# Mutating a nanobody against an unannotated Actinomycetota protein

A proline flanked by histidines sits in a loop of the target, an unannotated protein from Actinomycetota whose sequence here may represent a single domain. The starting nanobody was modelled against this loop.

Target sequence: MRIDWDTVPEAPGMRPGAVRQWVAGEQVSLTRVVTRPDAVFDGRLHHHPHEQWLVMLAGELRLEIDGERFDVTTGDLVLFQPHTVHGAVGVGSEGAEYYEWFAPARYDGLPGYVGRSPPTWKERA

Starting nanobody: QVQLVESGGGLVQAGGSLRLSCAASESLSSIEAVGWFRQAPGPEREFVATIFIGDGVTYYRNSVKGRFTISRDNAKNTVYLQMNNMKPEDTAVYYCAAFVPDPERPGLFLEYWGQGTQVTVSS

Structure prediction before any mutation:
């Protein structure tokens, strides 16, 4: 199946000045991220249970991974092992465009997501 | 609010085995993943193992692969860490943590941490 990005809704990215488009298969999910040069970075980091990959498509992105900072640019490939503390901390003068993907698939950012199973999630009393 | 209680810690000889339990106050079905982390004196808390509740996918820190096994029992709302062939380097306080997608911040997780249980491996 060919994905047409023009049909994928945009959502806010992790910070002001970033947008993302989210697609998901059954086992892997992927985001396309576009970050403007004037995006605001607060240096906050996070971690999550998912294995994550990133490939740079355009521009320059500054990453922090396990306390080390470095820049990535077109064609660079990054692996975030599960629970690796990481985050984007800056962007180059032309902004950044990249893909990120996750295993297992993350559905929590998809518009209208109601769960992996039937949408009748119930809280226990 | 998910509350977690670890148990099963203690003293074990090198080469021995120990099983930790992490009991959740709510059904595991509301949790995306449960992880075990450990903190030795001094350094920061490190990842040990995680299990995704929905599909049972597991990940391990390289140094524990083949020795540790994470599992779940949904009927008991409990996640286990079976630790075999233990080494002095495994000595730490072990914490379990539940990761729940944050409905207000897509892509981020709410984290719920237990109080920790001491594991000591003597040589």
């Amino acid at each position: 199946m060919r994905i047409d990005w023009d049909t994928v809704p945009e959502a806010p990215g992790m910070r002001p000045g970033a947008v993302r488009q989210w697609v998901a298969g059954e086992q892997v999910s992927l985001t396309r991220v576009v970050t403007r040069p004037d995006a605001v970075f607060d240096g906050r980091l996070h971690h999550h249970p998912h294995e994550q990959w990133l490939v740079m498509l355009a521009g320059e992105l500054r990453l922090e991974i396990d306390g080390e900072r470095f820049d990535v640019t077109t064609g660079d490939l990054v692996l975030f092992q599960p629970h690796t503390v990481h985050g984007a901390v800056g962007v180059g003068s032309e902004g950044a465009e990249y893909y990120e993907w996750f295993a297992p698939a993350r559905y929590d950012g998809l518009p209208g997501y109601v769960g992996r199973s039937p949408p009748t999630w119930k809280e226990r009393a | 609010q998910v509350q977690l209680v670890e148990s099963g810690g203690g003293l074990v000889q090198a080469g021995g085995s120990l099983r930790l339990s992490c009991a959740a106050s709510e059904s595991l079905s509301s949790i995306e993943a449960v992880g075990w982390f450990r903190q030795a004196p001094g350094p920061e808390r490190e990842f040990v193992a995680t299990i995704f509740i929905g599909d049972g996918v597991t990940y391990y820190r390289n140094s524990v692969k083949g020795r540790f096994t994470i599992s779940r029992d949904n009927a008991k709302n409990t996640v286990y860490l079976q630790m075999n062939n233990m080494k002095p380097e495994d000595t730490a306080v072990y914490y379990c943590a539940a990761f729940v997608p944050d409905p207000e911040r897509p892509g981020l997780f709410l984290e719920y941490w237990g109080q920790g249980t001491q594991v000591t491996v003597s040589s």

All structures and outcomes here came from computation, with no assay behind them.

The proline, target P49, touched binder A33 in CDR1, F52 in CDR2, and F99 and F109 in CDR3. Beyond these binding loops, the nanobody's framework residues F37 and F47 rested against target H83. Each design was made from the best design so far and compared with it.

## Design 1: L108K

Variant L108K showed a large loss in predicted affinity. In the binder's CDR3, L108 had rested against target M14 and H46, whereas the lysine variant could not be placed with confidence. Leucine suits a methionine neighbor because both are nonpolar, and burying a charge there was probably costly. The starting design was retained.

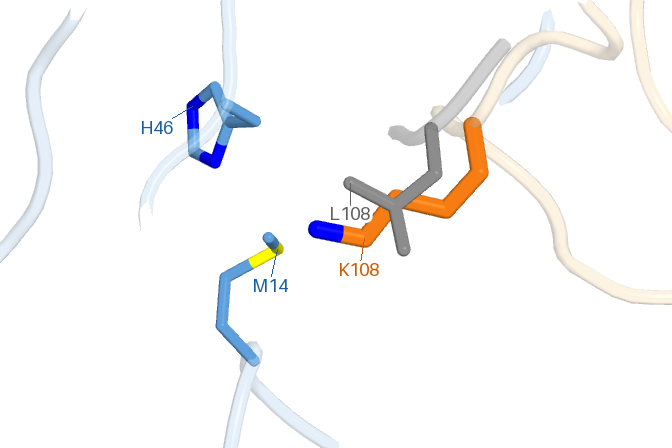
L108K laid onto the earlier pose, with the old side chain in gray, the new one in orange, and target M14 and H46 in blue. Each close-up shows one of several predicted models, with close polar atoms joined by dashes; only those that persist from model to model count as bonds in the text.

## Design 2: F109N

Our model estimated that F109N greatly boosted binding. The CDR3 phenylalanine had lain against target H48, P49, H50 and R106. Asparagine gave up that packing and formed a hydrogen bond to R106, while binder E32 stopped packing against target H50. A polar partner for the arginine apparently mattered more than the surface covered by the ring. This became the best design so far.

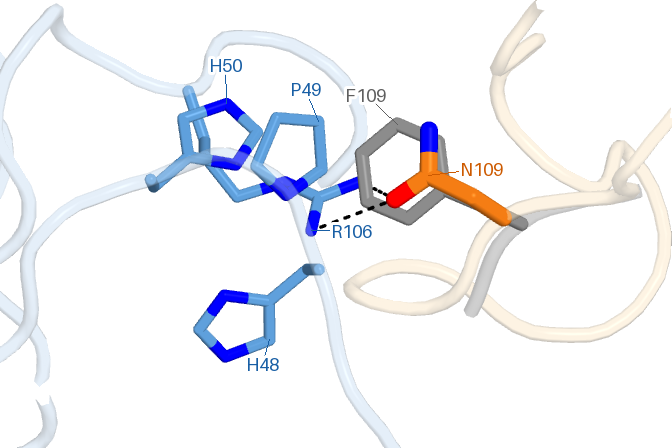
F109N beside target H48, P49, H50 and R106.

## Design 3: S29N

S29N was flagged as making little or no difference to predicted affinity. The backbone of S29, in CDR1, had made a hydrogen bond to target S117, and asparagine kept no lasting contact. That bond therefore seemed to contribute little. The mutation was not kept.

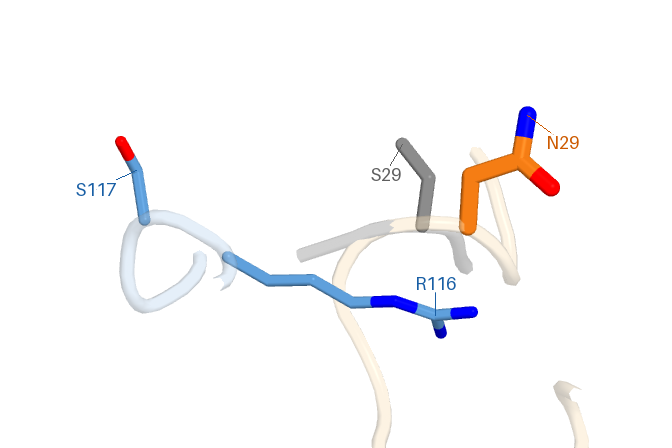
S29N near target R116 and S117.

## Design 4: A33L

Modelled against the target, A33L gave a large loss in affinity. The small CDR1 alanine had touched target P49 directly, and with leucine no reliable arrangement of the complex emerged. The likely reason was crowding, since a space that fits a methyl group may not admit a longer, branched chain. Alanine stayed.

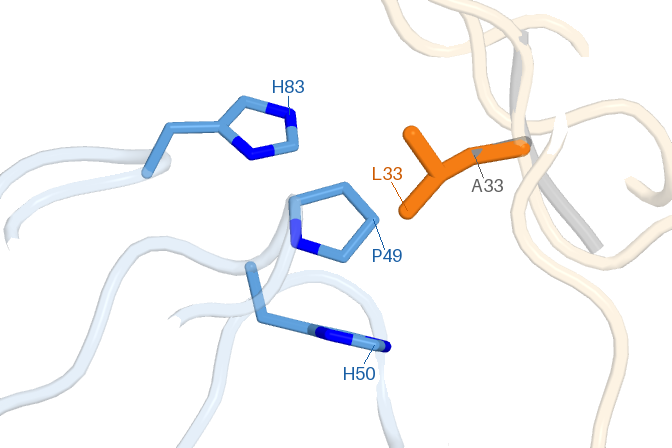
A33L laid onto the earlier pose, with target P49, H50 and H83.

## Design 5: N109E

The model estimated that N109E strengthened binding. Where the CDR3 asparagine had offered target R106 a hydrogen bond, glutamate formed a salt bridge and also packed against target H48 and P49. It plausibly combined the advantages of its predecessors: a polar tip, now opposite in charge to the arginine, and enough length to recover some of the phenylalanine's packing. The E109 variant became the best design so far.

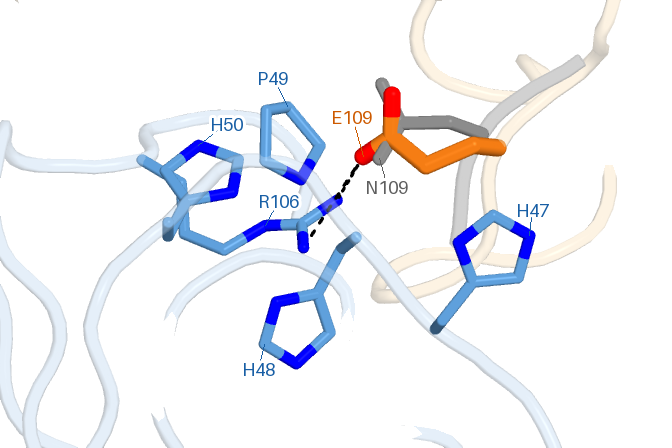
N109E among target H47, H48, P49, H50 and R106.

## Design 6: V100W

The prediction for V100W was roughly unchanged affinity. V100, in CDR3, had no persistent target contact, but tryptophan reached target P118, P119 and W121. The nanobody shifted, bringing its Q1 against target T120 and K122 and its V2 into a backbone hydrogen bond with T120. These extra contacts brought no evident benefit, a reminder that a larger interface need not be a better one. Valine was retained.

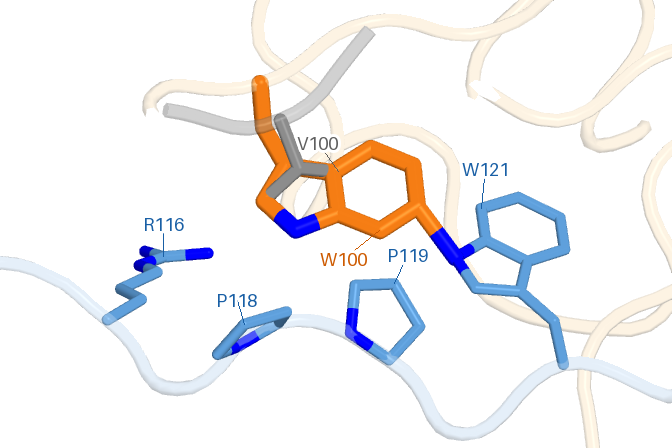
V100W with target R116, P118, P119 and W121.

## Design 7: F52D

Variant F52D suffered a steep fall in computed affinity. The CDR2 ring had covered target P49, H50 and P104, and the aspartate variant had no dependable placement. Proline rings pack well against aromatic faces, so a short, charged side chain was probably a poor substitute. The mutation was dropped.

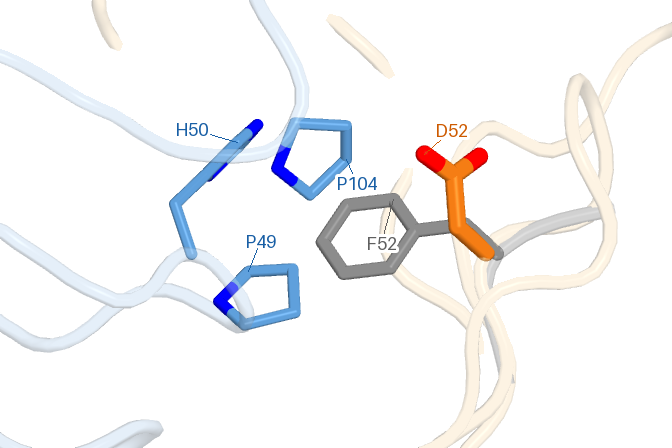
F52D laid onto the earlier pose, with target P49, H50 and P104.

## Design 8: Y59I

Our model estimated that Y59I sharply diminished binding. In CDR2, Y59 had packed against target E51 and P82 and hydrogen-bonded to the backbone of target A103. Isoleucine kept only the P82 contact, and the nanobody moved. Binder T50 gained a hydrogen bond to target H83, while binder F47 parted from P82. The position seemed to need tyrosine's reach and hydroxyl, although this mutation could not separate the two. Tyrosine stayed.

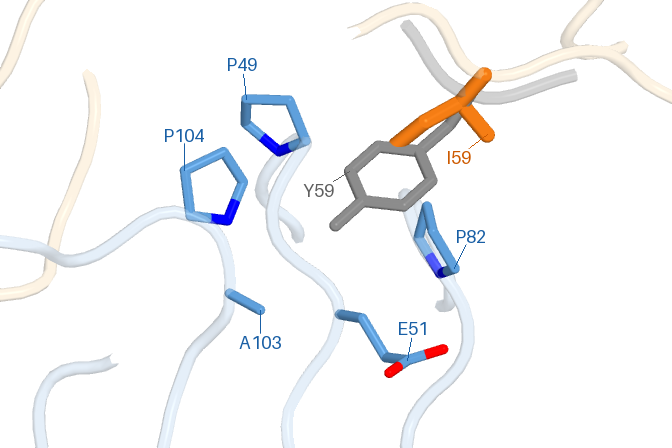
Y59I beside target P49, E51, P82, A103 and P104.

## Design 9: F99Y

F99Y was flagged for a large predicted loss of affinity. This CDR3 position touched target H47, P49 and H83 with either ring. Elsewhere, binder T50 gained a hydrogen bond to H83, and binder F47 lost contact with target P82. These small changes did not readily explain so large a loss, though the added hydroxyl may have been hard to accommodate. Phenylalanine was kept.

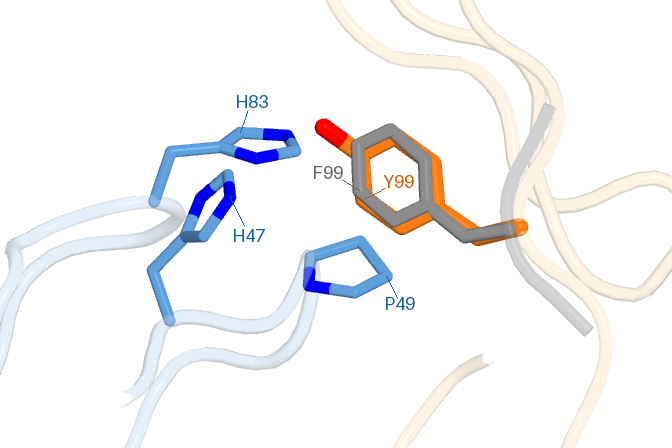
F99Y against target H47, P49 and H83.

## Design 10: E26D

Variant E26D showed essentially no change in predicted affinity. Neither acidic residue made a stable target contact from this CDR1 position. Binder V57 lost its contact with target P104, at no apparent cost. Shortening the side chain while preserving its charge seemed tolerable, but the mutation was not carried forward.

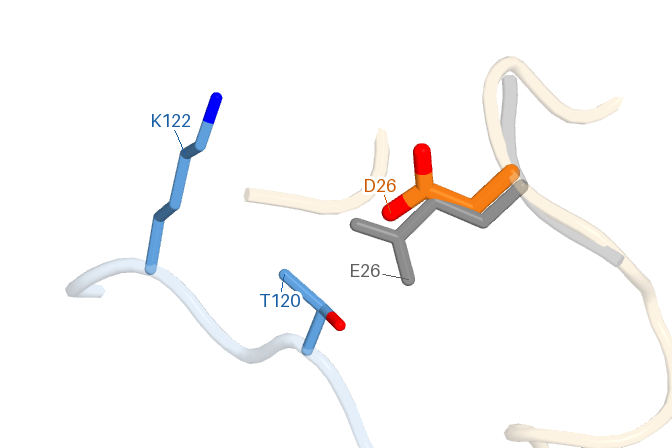
E26D with target T120 and K122.

## Design 11: F52I

By the model's estimate, F52I greatly weakened binding. The CDR2 packing against target P49, H50 and P104 gave way to an uncertain complex. Because isoleucine is nonpolar, aspartate's charge could not be the whole explanation at this position. Both results pointed to a need for the broad, flat ring, and F52 remained.

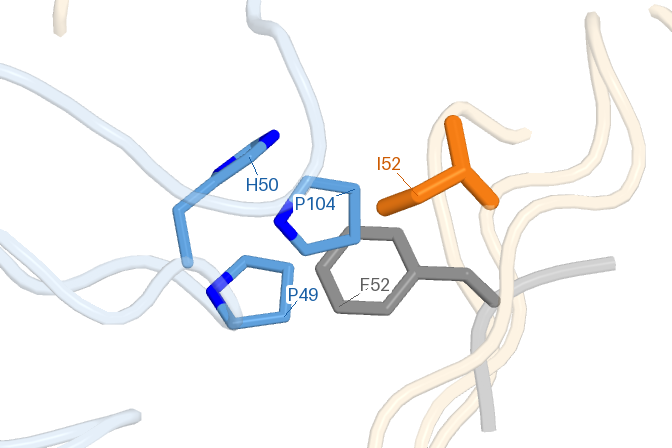
F52I beside target P49, H50 and P104.

## Design 12: Y59K

The prediction for Y59K was a severe loss of affinity. Tyrosine had linked CDR2 to target E51, P82 and A103, while the lysine variant could not be positioned reliably. Lysine might look like a natural partner for E51, but like isoleucine it lacks the ring and hydroxyl that probably made tyrosine fit. It was discarded.

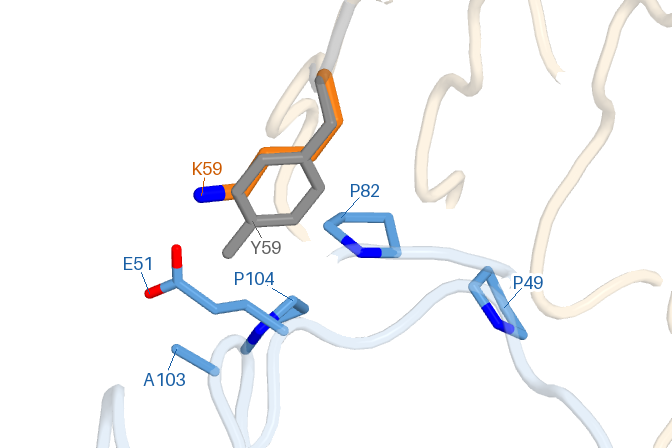
Y59K laid onto the earlier pose, with target P49, E51, P82, A103 and P104.

## Design 13: E26I

Modelled against the target, E26I gave a loss in affinity. Neither side chain held a steady contact from CDR1, although the nanobody shifted, so direct contacts did not explain the result. Since aspartate had been tolerated, an acidic or simply polar residue may suit this loop better than a hydrophobic one. Glutamate stayed.

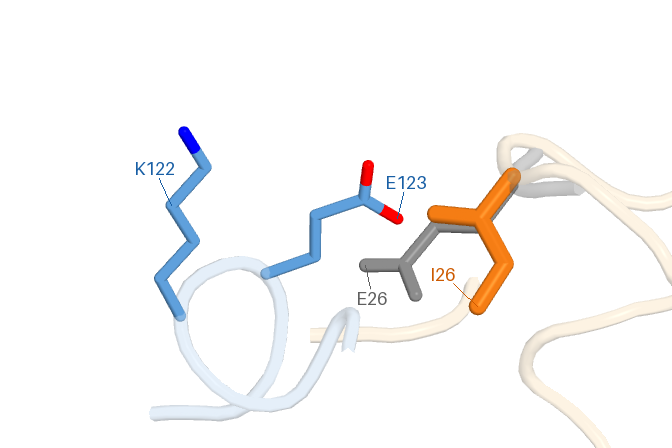
E26I with target K122 and E123.

## Design 14: G107L

Our model estimated that G107L strongly reduced binding. The CDR3 glycine had made backbone hydrogen bonds to target R106 and D108. Leucine preserved them and added packing against target R20, W22 and R106, but neighboring binder P106 lost its backbone hydrogen bond to R20. Glycine permits turns that other residues adopt poorly, so leucine may have strained the loop or displaced R20. The mutation was not kept.

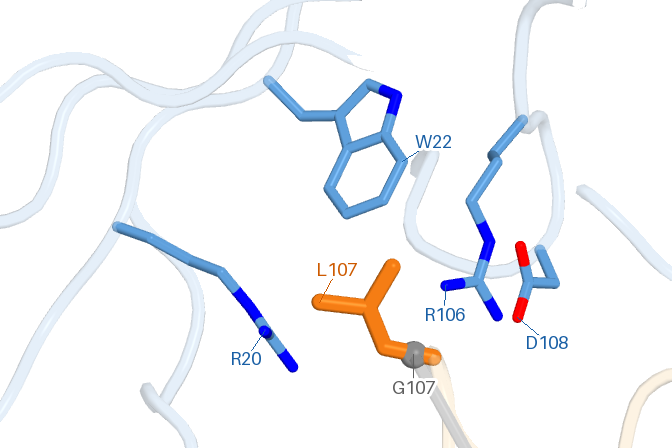
G107L among target R20, W22, R106 and D108.

## Design 15: F52V

F52V was flagged for a large drop in expected affinity. Without the CDR2 ring over target P49, H50 and P104, the model again found no convincing complex. Valine is smaller than isoleucine and presumably left the same surface poorly covered. Phenylalanine was retained.

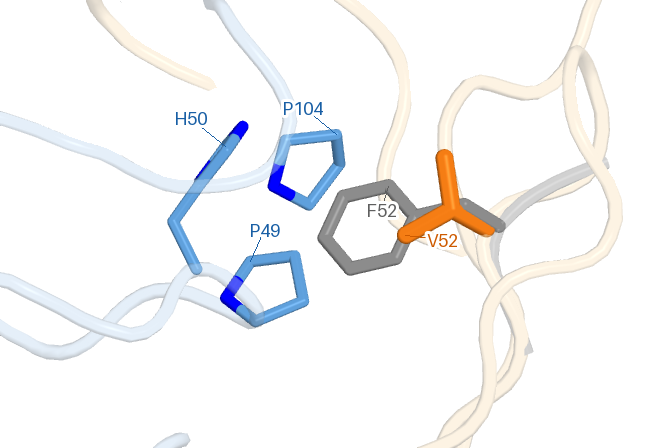
F52V laid onto the earlier pose, with target P49, H50 and P104.

## Design 16: F99W

Variant F99W showed a large loss in computed affinity. F99 had fitted against target H47, P49 and H83, but tryptophan at this CDR3 position left the nanobody's placement unresolved. Together with F99Y, this suggested a snug space with little room for anything larger than phenylalanine. The mutation was dropped.

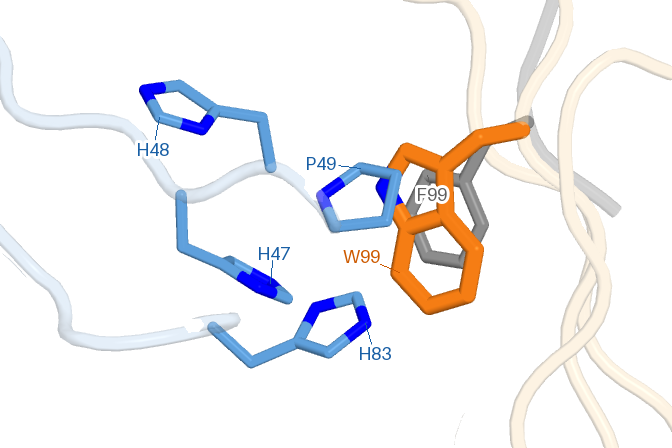
F99W laid onto the earlier pose, with target H47, H48, P49 and H83.

## The final design and what the target favors

The best design overall was design 5, which differed from the start only by F109E, reached through asparagine. Its predicted binding was far better than the starting nanobody's, and its interface was modelled with confidence.

Final nanobody: QVQLVESGGGLVQAGGSLRLSCAASESLSSIEAVGWFRQAPGPEREFVATIFIGDGVTYYRNSVKGRFTISRDNAKNTVYLQMNNMKPEDTAVYYCAAFVPDPERPGLELEYWGQGTQVTVSS

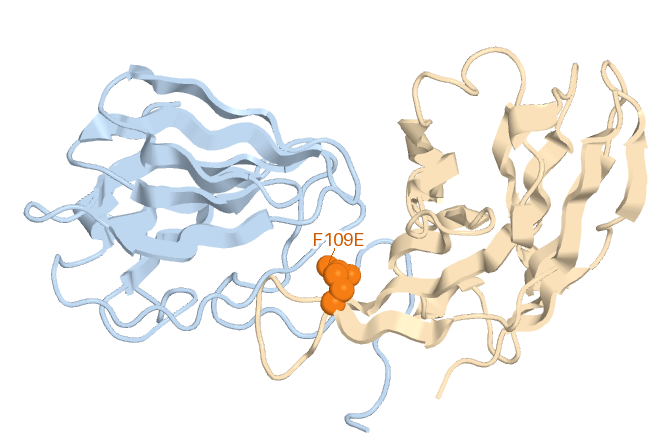
The final complex, with the target in pale blue, the binder in pale orange and the F109E side chain as orange spheres.

The predictions favor a binder that fits closely around target P49 and gives target R106 a polar partner. At binder position 109, glutamate was the best residue tried, offering both a salt bridge and packing. The other preferred binder residues are a small alanine at 33, phenylalanines at 52 and 99, tyrosine at 59, glycine at 107 and a nonpolar leucine at 108. Binder E32 and E111 also hydrogen-bonded to target histidines, and binder F37 and F47 lay against target H83, but their importance went untested.

The predictions disfavor extra bulk at binder positions 33, 99 and 107, removal of the rings at 52 and 59, lysine at 108 and, less strongly, isoleucine at 26. Reaching toward the target's C-terminal tail brought no computed benefit. The favored approach is to preserve the close fit around the proline and its histidines while pairing the nearby arginine with an acidic side chain.